# Designing a Minibinder for a DUF1878 Domain-Containing Protein

The target, a DUF1878 domain-containing protein from *Acetivibrio clariflavus*: MDLLEYKIKLLHTIVTGMEGYNHSFFSFVIDHNITEEQTGIIMKALTLLKDRLTDGKVSEEIGEVMEGNSKHLKMLDKAALPSFTDFKEFSQALLGDEINPEYLLKSIYMQNIHKELCEYLLKDLKK

The starting minibinder, and the first reference: MSLIDFLDNFDGPDFRLYHILMFMYAEDQITKEELVQLFRAAQKVEDEEEARSIFREFVDKIDSR

Every structure here, and every shift in binding, is computed by a structure prediction model rather than measured.

## Asn9Tyr/Pro13Asn/Glu49Asp

What happens when Asn9Tyr and Pro13Asn on the binder's helix 1 are combined with Glu49Asp on helix 4? Predicted binding is stronger, and all three mutations carry forward into the new reference. Asn9 only grazes the target, whereas Tyr9 packs against target Thr13, Gly17, Met18 and Tyr21 and hydrogen-bonds to His23 and the backbone of Thr13. Pro13 has no steady contact; Asn13 hydrogen-bonds to target His12. Residue 49 touches nothing before or after. A large aromatic side chain that can also hydrogen-bond probably suits this surface, though the mutations are not tested apart.

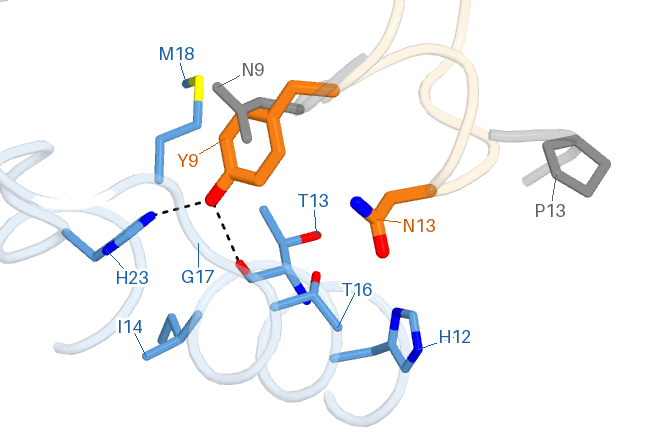
Asn9Tyr/Pro13Asn, with the old side chains in gray, the new ones in orange and target residues, including Thr13, Met18 and His23, in blue. Here and below, any dashes link polar atoms that lie close in one sampled model; the discussion ignores those that don't recur across predictions.

## Arg16Lys/Met22Leu/Ala26Gly

How does the reference respond to Arg16Lys in the loop after helix 1, with Met22Leu and Ala26Gly on helix 2? It ranks about level, so the reference stays as it is. Lys16 keeps the salt bridge with target Glu36. Leu22 still packs on Met43, Lys44 and Met66, losing only Gly40. Gly26 gives up packing on Ile113 and His114 but keeps the backbone-to-backbone hydrogen bond with His114. The swaps at 16 and 22 preserve charge and nonpolar character, which may be why little changes.

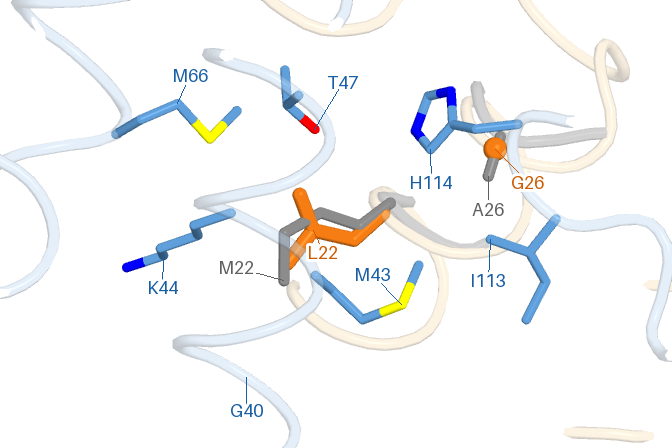
Met22Leu/Ala26Gly beside target Met43, Met66, Ile113 and His114.

## Met22Leu/Phe23Leu/Phe39Met

What if Met22Leu is paired instead with Phe23Leu, its neighbor on helix 2, and Phe39Met on helix 3? This design is expected to be a stronger binder, and its three mutations join the reference. Leu22 holds on to target Met43 and Met66, Leu23 to Met43 and Ile113, and Met39 to Val65, though each gives up some packing. Nearby, binder Tyr18 now reaches Lys44, and His19 reaches Thr39 and Met43. Perhaps the smaller leucines let these neighbors settle closer, but the contacts alone do not prove it.

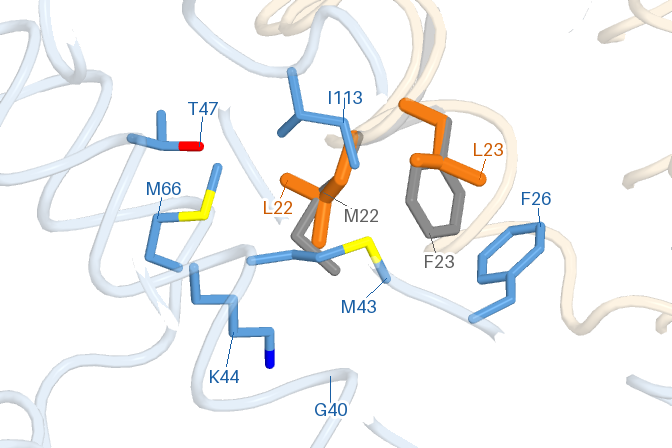
Met22Leu/Phe23Leu beside target Phe26, Met43, Met66 and Ile113.

## His19Ile/Ala26Gln/Gln43Asp

Can helix 2 take His19Ile and Ala26Gln while helix 3 takes Gln43Asp? The design ranks far lower, and the reference is kept. In the reference, His19 packs on target Glu36, Thr39, Gly40 and Met43, Ala26 lies against Ile113 and His114, and the Gln43 side chain hydrogen-bonds to the backbone of Val65. For the variant, the model finds no placement it trusts, so new contacts cannot be read. One possibility is that glutamine is too bulky where alanine sits, but nothing here separates the three.

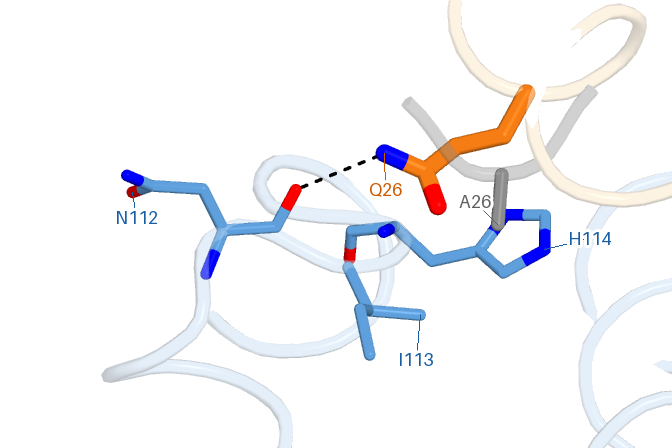
Ala26Gln beside target Asn112, Ile113 and His114.

## Asp5Glu/Phe6Leu/Glu27Arg

What do Asp5Glu and Phe6Leu on helix 1 do alongside Glu27Arg on helix 2? Predicted binding is weaker, so none is kept. Arg27 trades the hydrogen bond to target Tyr21 for one to the backbone of Gln111, while packing on Tyr21 and Asn112. Residues 5 and 6 make only slight contact to begin with; Glu5 loses its touch on Met18, and Leu6 still brushes Tyr21. The contacts do not clearly explain the drop.

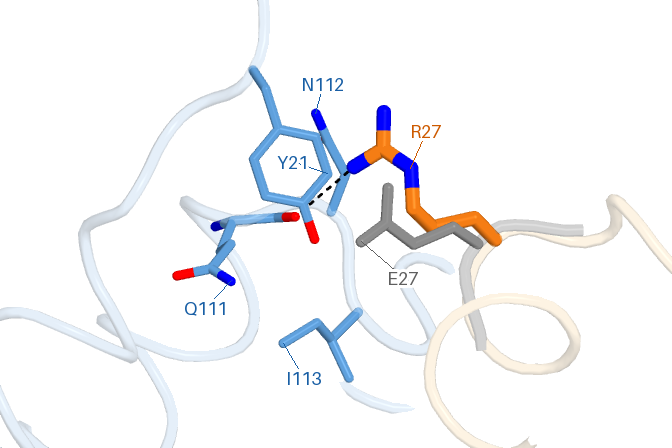
Glu27Arg beside target Tyr21, Gln111, Asn112 and Ile113.

## Phe6Met/Phe15Leu/Leu23Ala

Suppose three nonpolar side chains change at once: Phe6Met on helix 1, Phe15Leu in the following loop and Leu23Ala on helix 2. How does the design fare? It ranks far lower, and the reference stands. Phe15 packs on target Lys9, Leu10, Thr13 and Phe26; Leu15 merely brushes the first three and loses Phe26. Ala23 loses Ile113 and hardly meets Met43. Alanine is probably too small to fill the space leucine occupies, though the blame cannot be divided.

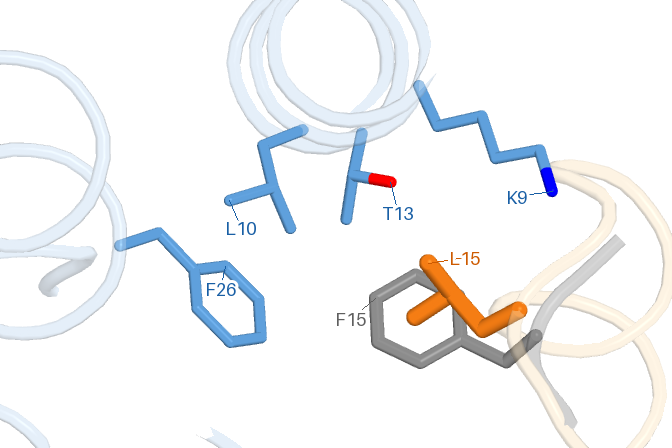
Phe15Leu beside target Lys9, Leu10, Thr13 and Phe26.

## Asp14Trp/Tyr25Arg/Glu27Asp

Next, Asp14Trp in the loop meets Tyr25Arg and Glu27Asp on helix 2: what follows? It is expected to be a weaker binder, and the reference does not change. The backbone of residue 14 still hydrogen-bonds to target Lys9. Arg25, however, loses its packing on Thr47 and just touches His114, while Asp27 loses Tyr21 altogether. Aspartate is shorter than glutamate, which may explain that last loss.

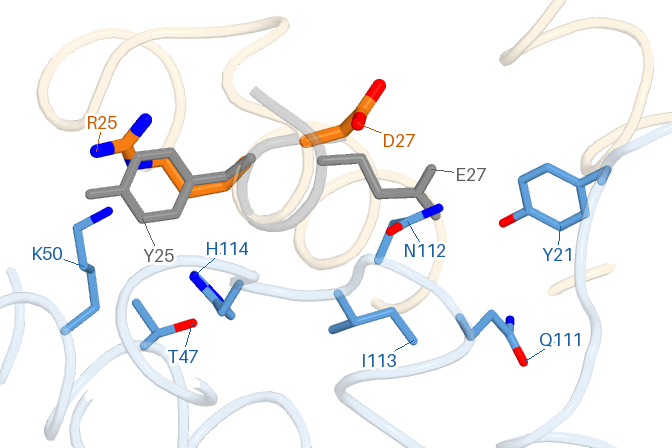
Tyr25Arg/Glu27Asp beside target Tyr21, Thr47, Asn112 and His114.

## Asp14Gly/Phe15Met/Glu27His

And if the loop carries Asp14Gly and Phe15Met, with Glu27His on helix 2? Predicted binding is stronger, and these three mutations enter the reference. Gly14 keeps its backbone hydrogen bond to target Lys9. Met15 retains only the packing on Phe26. His27 keeps its hydrogen bond to Tyr21, adds one to the backbone of Asn112, and packs on Tyr21, Asn112 and Ile113. Being both aromatic and polar, histidine plausibly suits this mixed patch, but its share of the gain is not isolated.

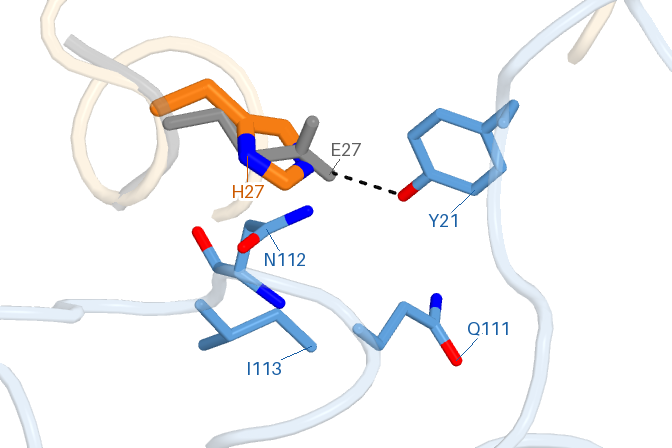
Glu27His beside target Tyr21, Gln111, Asn112 and Ile113.

## Met15Phe/Leu22Asp/Leu23Phe

Does the new reference gain or lose from Met15Phe in the loop plus Leu22Asp and Leu23Phe on helix 2? It loses: the design ranks lower and is set aside. Phe15 recovers target Lys9, Leu10 and Thr13, and Phe23 adds Phe26. Asp22 forms a salt bridge with Lys44 but no longer packs on Met66. A charged side chain likely pays a price beside methionines, even with a lysine in reach.

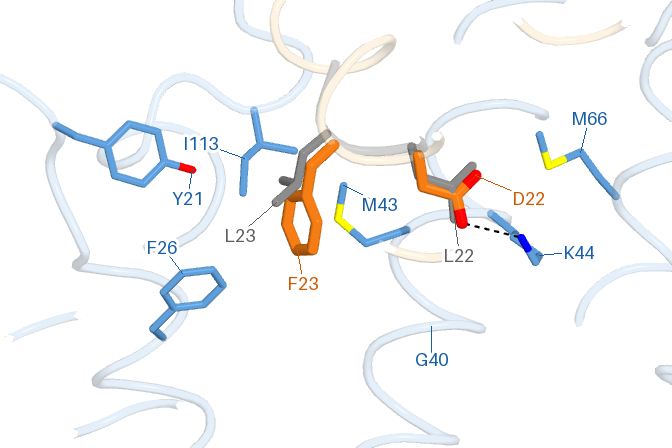
Leu22Asp/Leu23Phe beside target Phe26, Met43, Lys44 and Met66.

## Met1Val/Phe6His/His19Gln

How well does the reference tolerate Met1Val at the chain's start, Phe6His on helix 1 and His19Gln on helix 2? Poorly: predicted binding is much weaker, and the reference remains. Val1 still packs on target Met18, and His6 now does too. Gln19 keeps the hydrogen bond to the backbone of Glu36 but loses packing on Glu36 and Thr39, perhaps because it lacks an aromatic ring. So large a fall is more than these contacts account for.

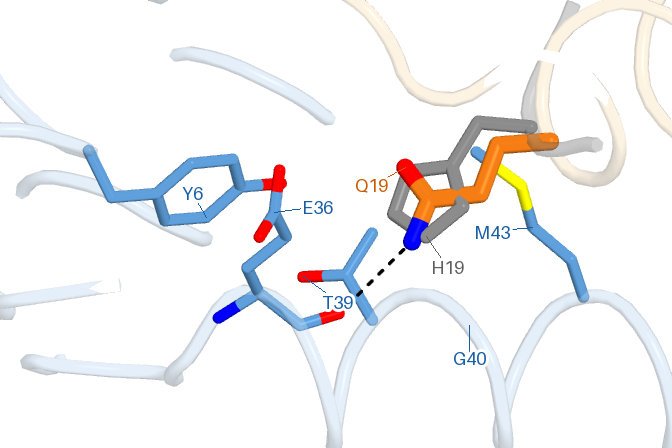
His19Gln beside target Tyr6, Glu36, Thr39, Gly40 and Met43.

## Phe6Leu/Lys32Leu/Val36Tyr

What becomes of the design when Phe6Leu on helix 1 joins Lys32Leu and Val36Tyr on helix 3? It is expected to be a weaker binder, so the reference holds. Leu6 now packs on target Tyr21, and Tyr36 adds Val65 to Glu61. Leu32, though, keeps only Ile62, losing the salt bridges with Asp51 and Asp55 and the hydrogen bond to Ser59. Leucine has no charge to offer those aspartates, the likeliest cost here.

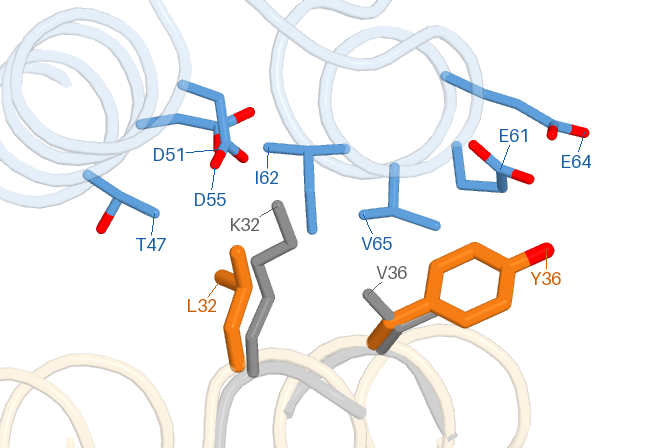
Lys32Leu/Val36Tyr beside target Asp51, Asp55, Glu61 and Val65.

## Phe6Leu/Tyr9Phe/His19Phe

Is shape enough when helix 1 takes Phe6Leu and Tyr9Phe, and helix 2 takes His19Phe? The design ranks lower, and the reference is unchanged. Phe9 keeps all of tyrosine's packing but loses the hydrogen bonds to target His23 and the backbone of Thr13. Phe19 gains Phe26 yet loses Glu36, both packing and hydrogen bond. Phenylalanine's side chain cannot hydrogen-bond as tyrosine's or histidine's can, which probably matters at one or both sites.

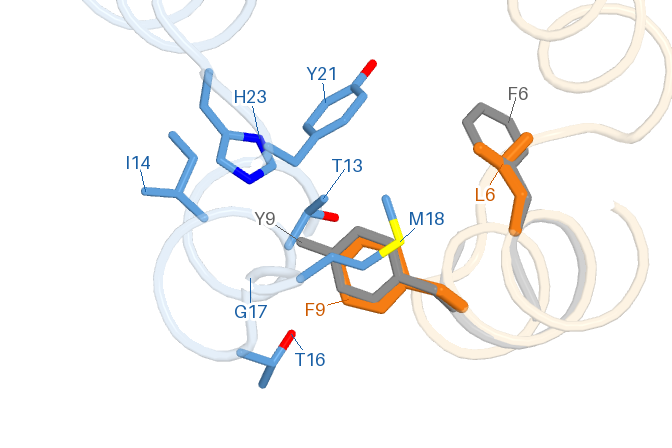
Phe6Leu/Tyr9Phe beside target Thr13, Met18, Tyr21 and His23.

## Tyr9Thr/Asn13Thr/Leu23Trp

What if helix 1 carries Tyr9Thr and Asn13Thr while helix 2 carries Leu23Trp? Predicted binding is far weaker, and nothing is carried forward. Thr9 keeps only target Met18, and Thr13 loses the hydrogen bonds to His12 and Thr16. Trp23 adds Phe25 and Phe26 to its packing, yet binder His19 loses Thr39 and Met43. Threonine is probably too small to replace Tyr9, whatever the tryptophan contributes.

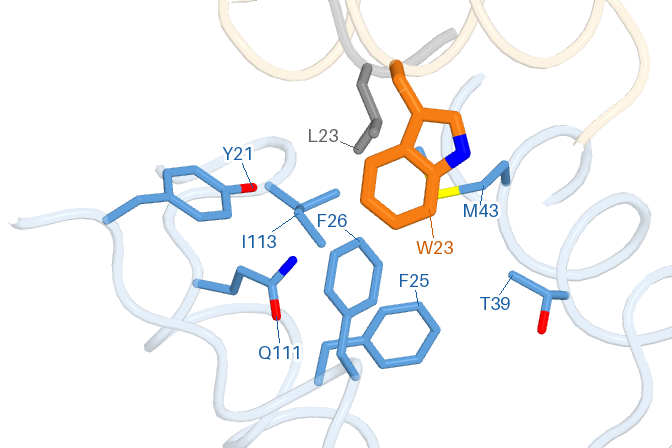
Leu23Trp beside target Phe25, Phe26, Met43 and Ile113.

## Phe10Val/Asn13Asp/Tyr18Ala

How much rests on Phe10Val and Asn13Asp on helix 1, taken with Tyr18Ala on helix 2? The design ranks far lower, and the reference stays. Val10 loses target Thr13, Tyr21 and Phe26, and Ala18 loses Gly40 and Lys44. Asp13 hydrogen-bonds to His12 and Thr13, but no longer to Thr16. The likely problem is size, with two aromatic side chains replaced by much smaller ones.

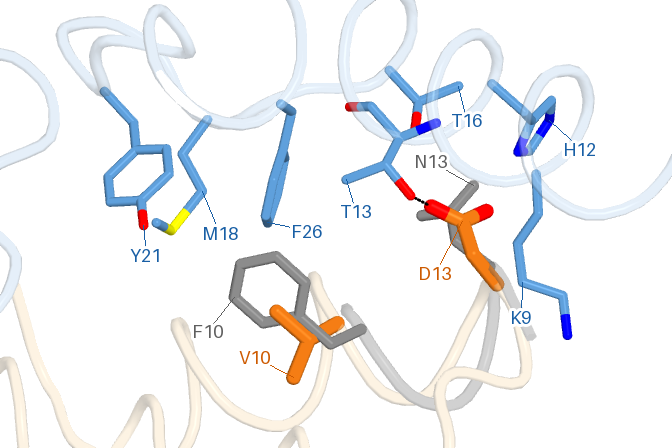
Phe10Val/Asn13Asp beside target His12, Thr13, Tyr21 and Phe26.

## Leu23Phe/Asp28Glu/Arg40Phe

Where does the design land with Leu23Phe on helix 2, Asp28Glu in the next loop and Arg40Phe on helix 3? Below the reference, with weaker predicted binding, so none is adopted. Phe23 gains target Phe25 and Phe26, while Glu28 loses a faint touch on Lys50. Phe40 packs on Glu64 and Val65 but gives up arginine's salt bridge with Glu64. Losing that charge pairing is a plausible cause.

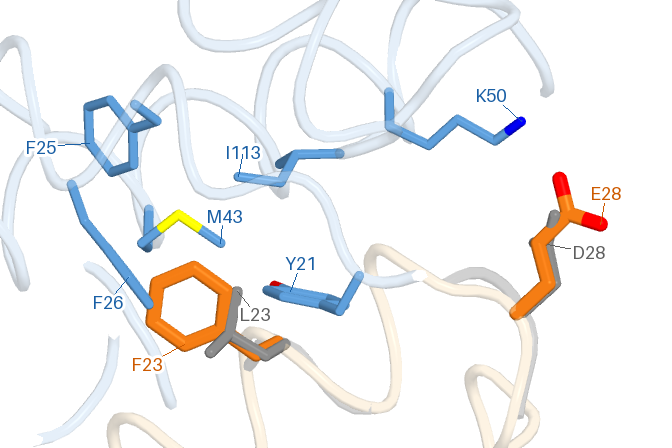
Leu23Phe/Asp28Glu beside target Phe25, Phe26, Met43 and Lys50.

## Phe6Ile/Lys32Ala/Leu35His

What do Phe6Ile on helix 1 and the helix 3 pair Lys32Ala and Leu35His bring? A design that ranks lower, leaving the reference as it was. Ala32 has no steady contact, so the links to target Asp51, Asp55, Ser59 and Ile62 all vanish. His35 still packs on Met66, and Ile6 loses only slight touches. Short, uncharged alanine cannot pair with the aspartates, the most likely reason for the decline.

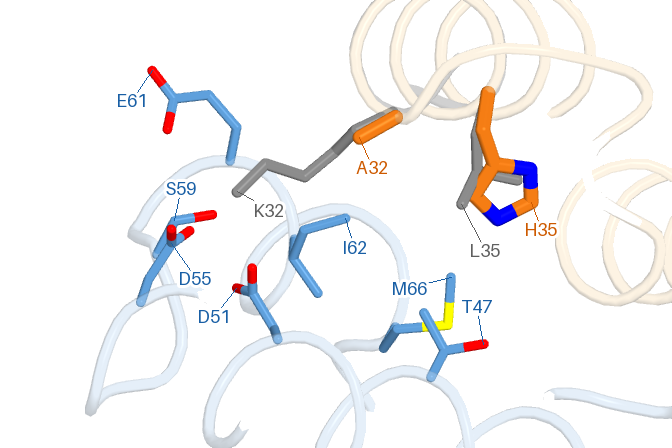
Lys32Ala/Leu35His beside target Asp51, Asp55, Ser59 and Met66.

## The Best Design

The overall best is the design that adds Asp14Gly/Phe15Met/Glu27His to the earlier gains. It ranks far higher than the starting minibinder: MSLIDFLDYFDGNGMRLYHILLLMYAHDQITKEELVQLMRAAQKVEDEDEARSIFREFVDKIDSR

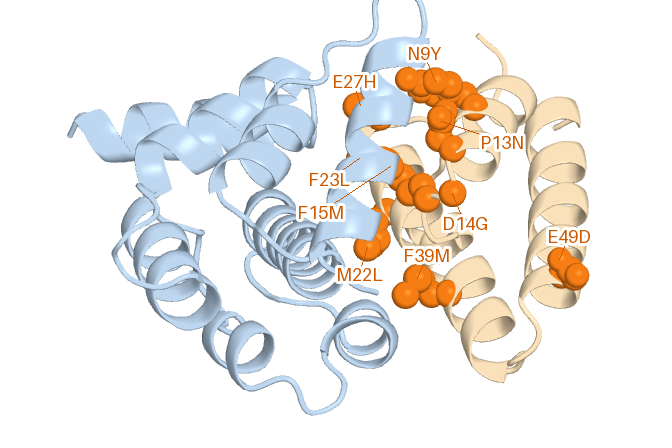
The whole final complex, with the target in pale blue, the binder in pale orange and the side chains that differ from the start as orange spheres.

## What This Target Wants from a Binder

On helix 1, the predictions favor Tyr9, which combines packing with hydrogen bonds near target Thr13 and His23, and a large aromatic at 10. Asn13 looks useful, though its replacements are only tested alongside other changes. Phe6 makes slight contact, yet no design that replaces it ranks higher.

On helix 2, they favor leucine at 22 and 23, against target Met43. At 23, alanine loses contact, while phenylalanine and tryptophan add contacts without a better ranking: more packing is not always better. Histidine looks best at 19 and 27, where side chains can both pack and hydrogen-bond. Position 26 accepts alanine or glycine; glutamine there appears only in a design that fares badly.

On helix 3, Lys32 faces target Asp51 and Asp55, and Arg40 faces Glu64, so positive charge is favored at both. In the loop, Gly14 and Met15 belong to the best design, but their separate effects are unknown.

What to avoid, then, is uncharged side chains at 32 and 40, small ones at 9 and 10, and a negative charge at 22. Because mutations are always tested together, these remain leanings of the model, and whether any design truly binds is unknown.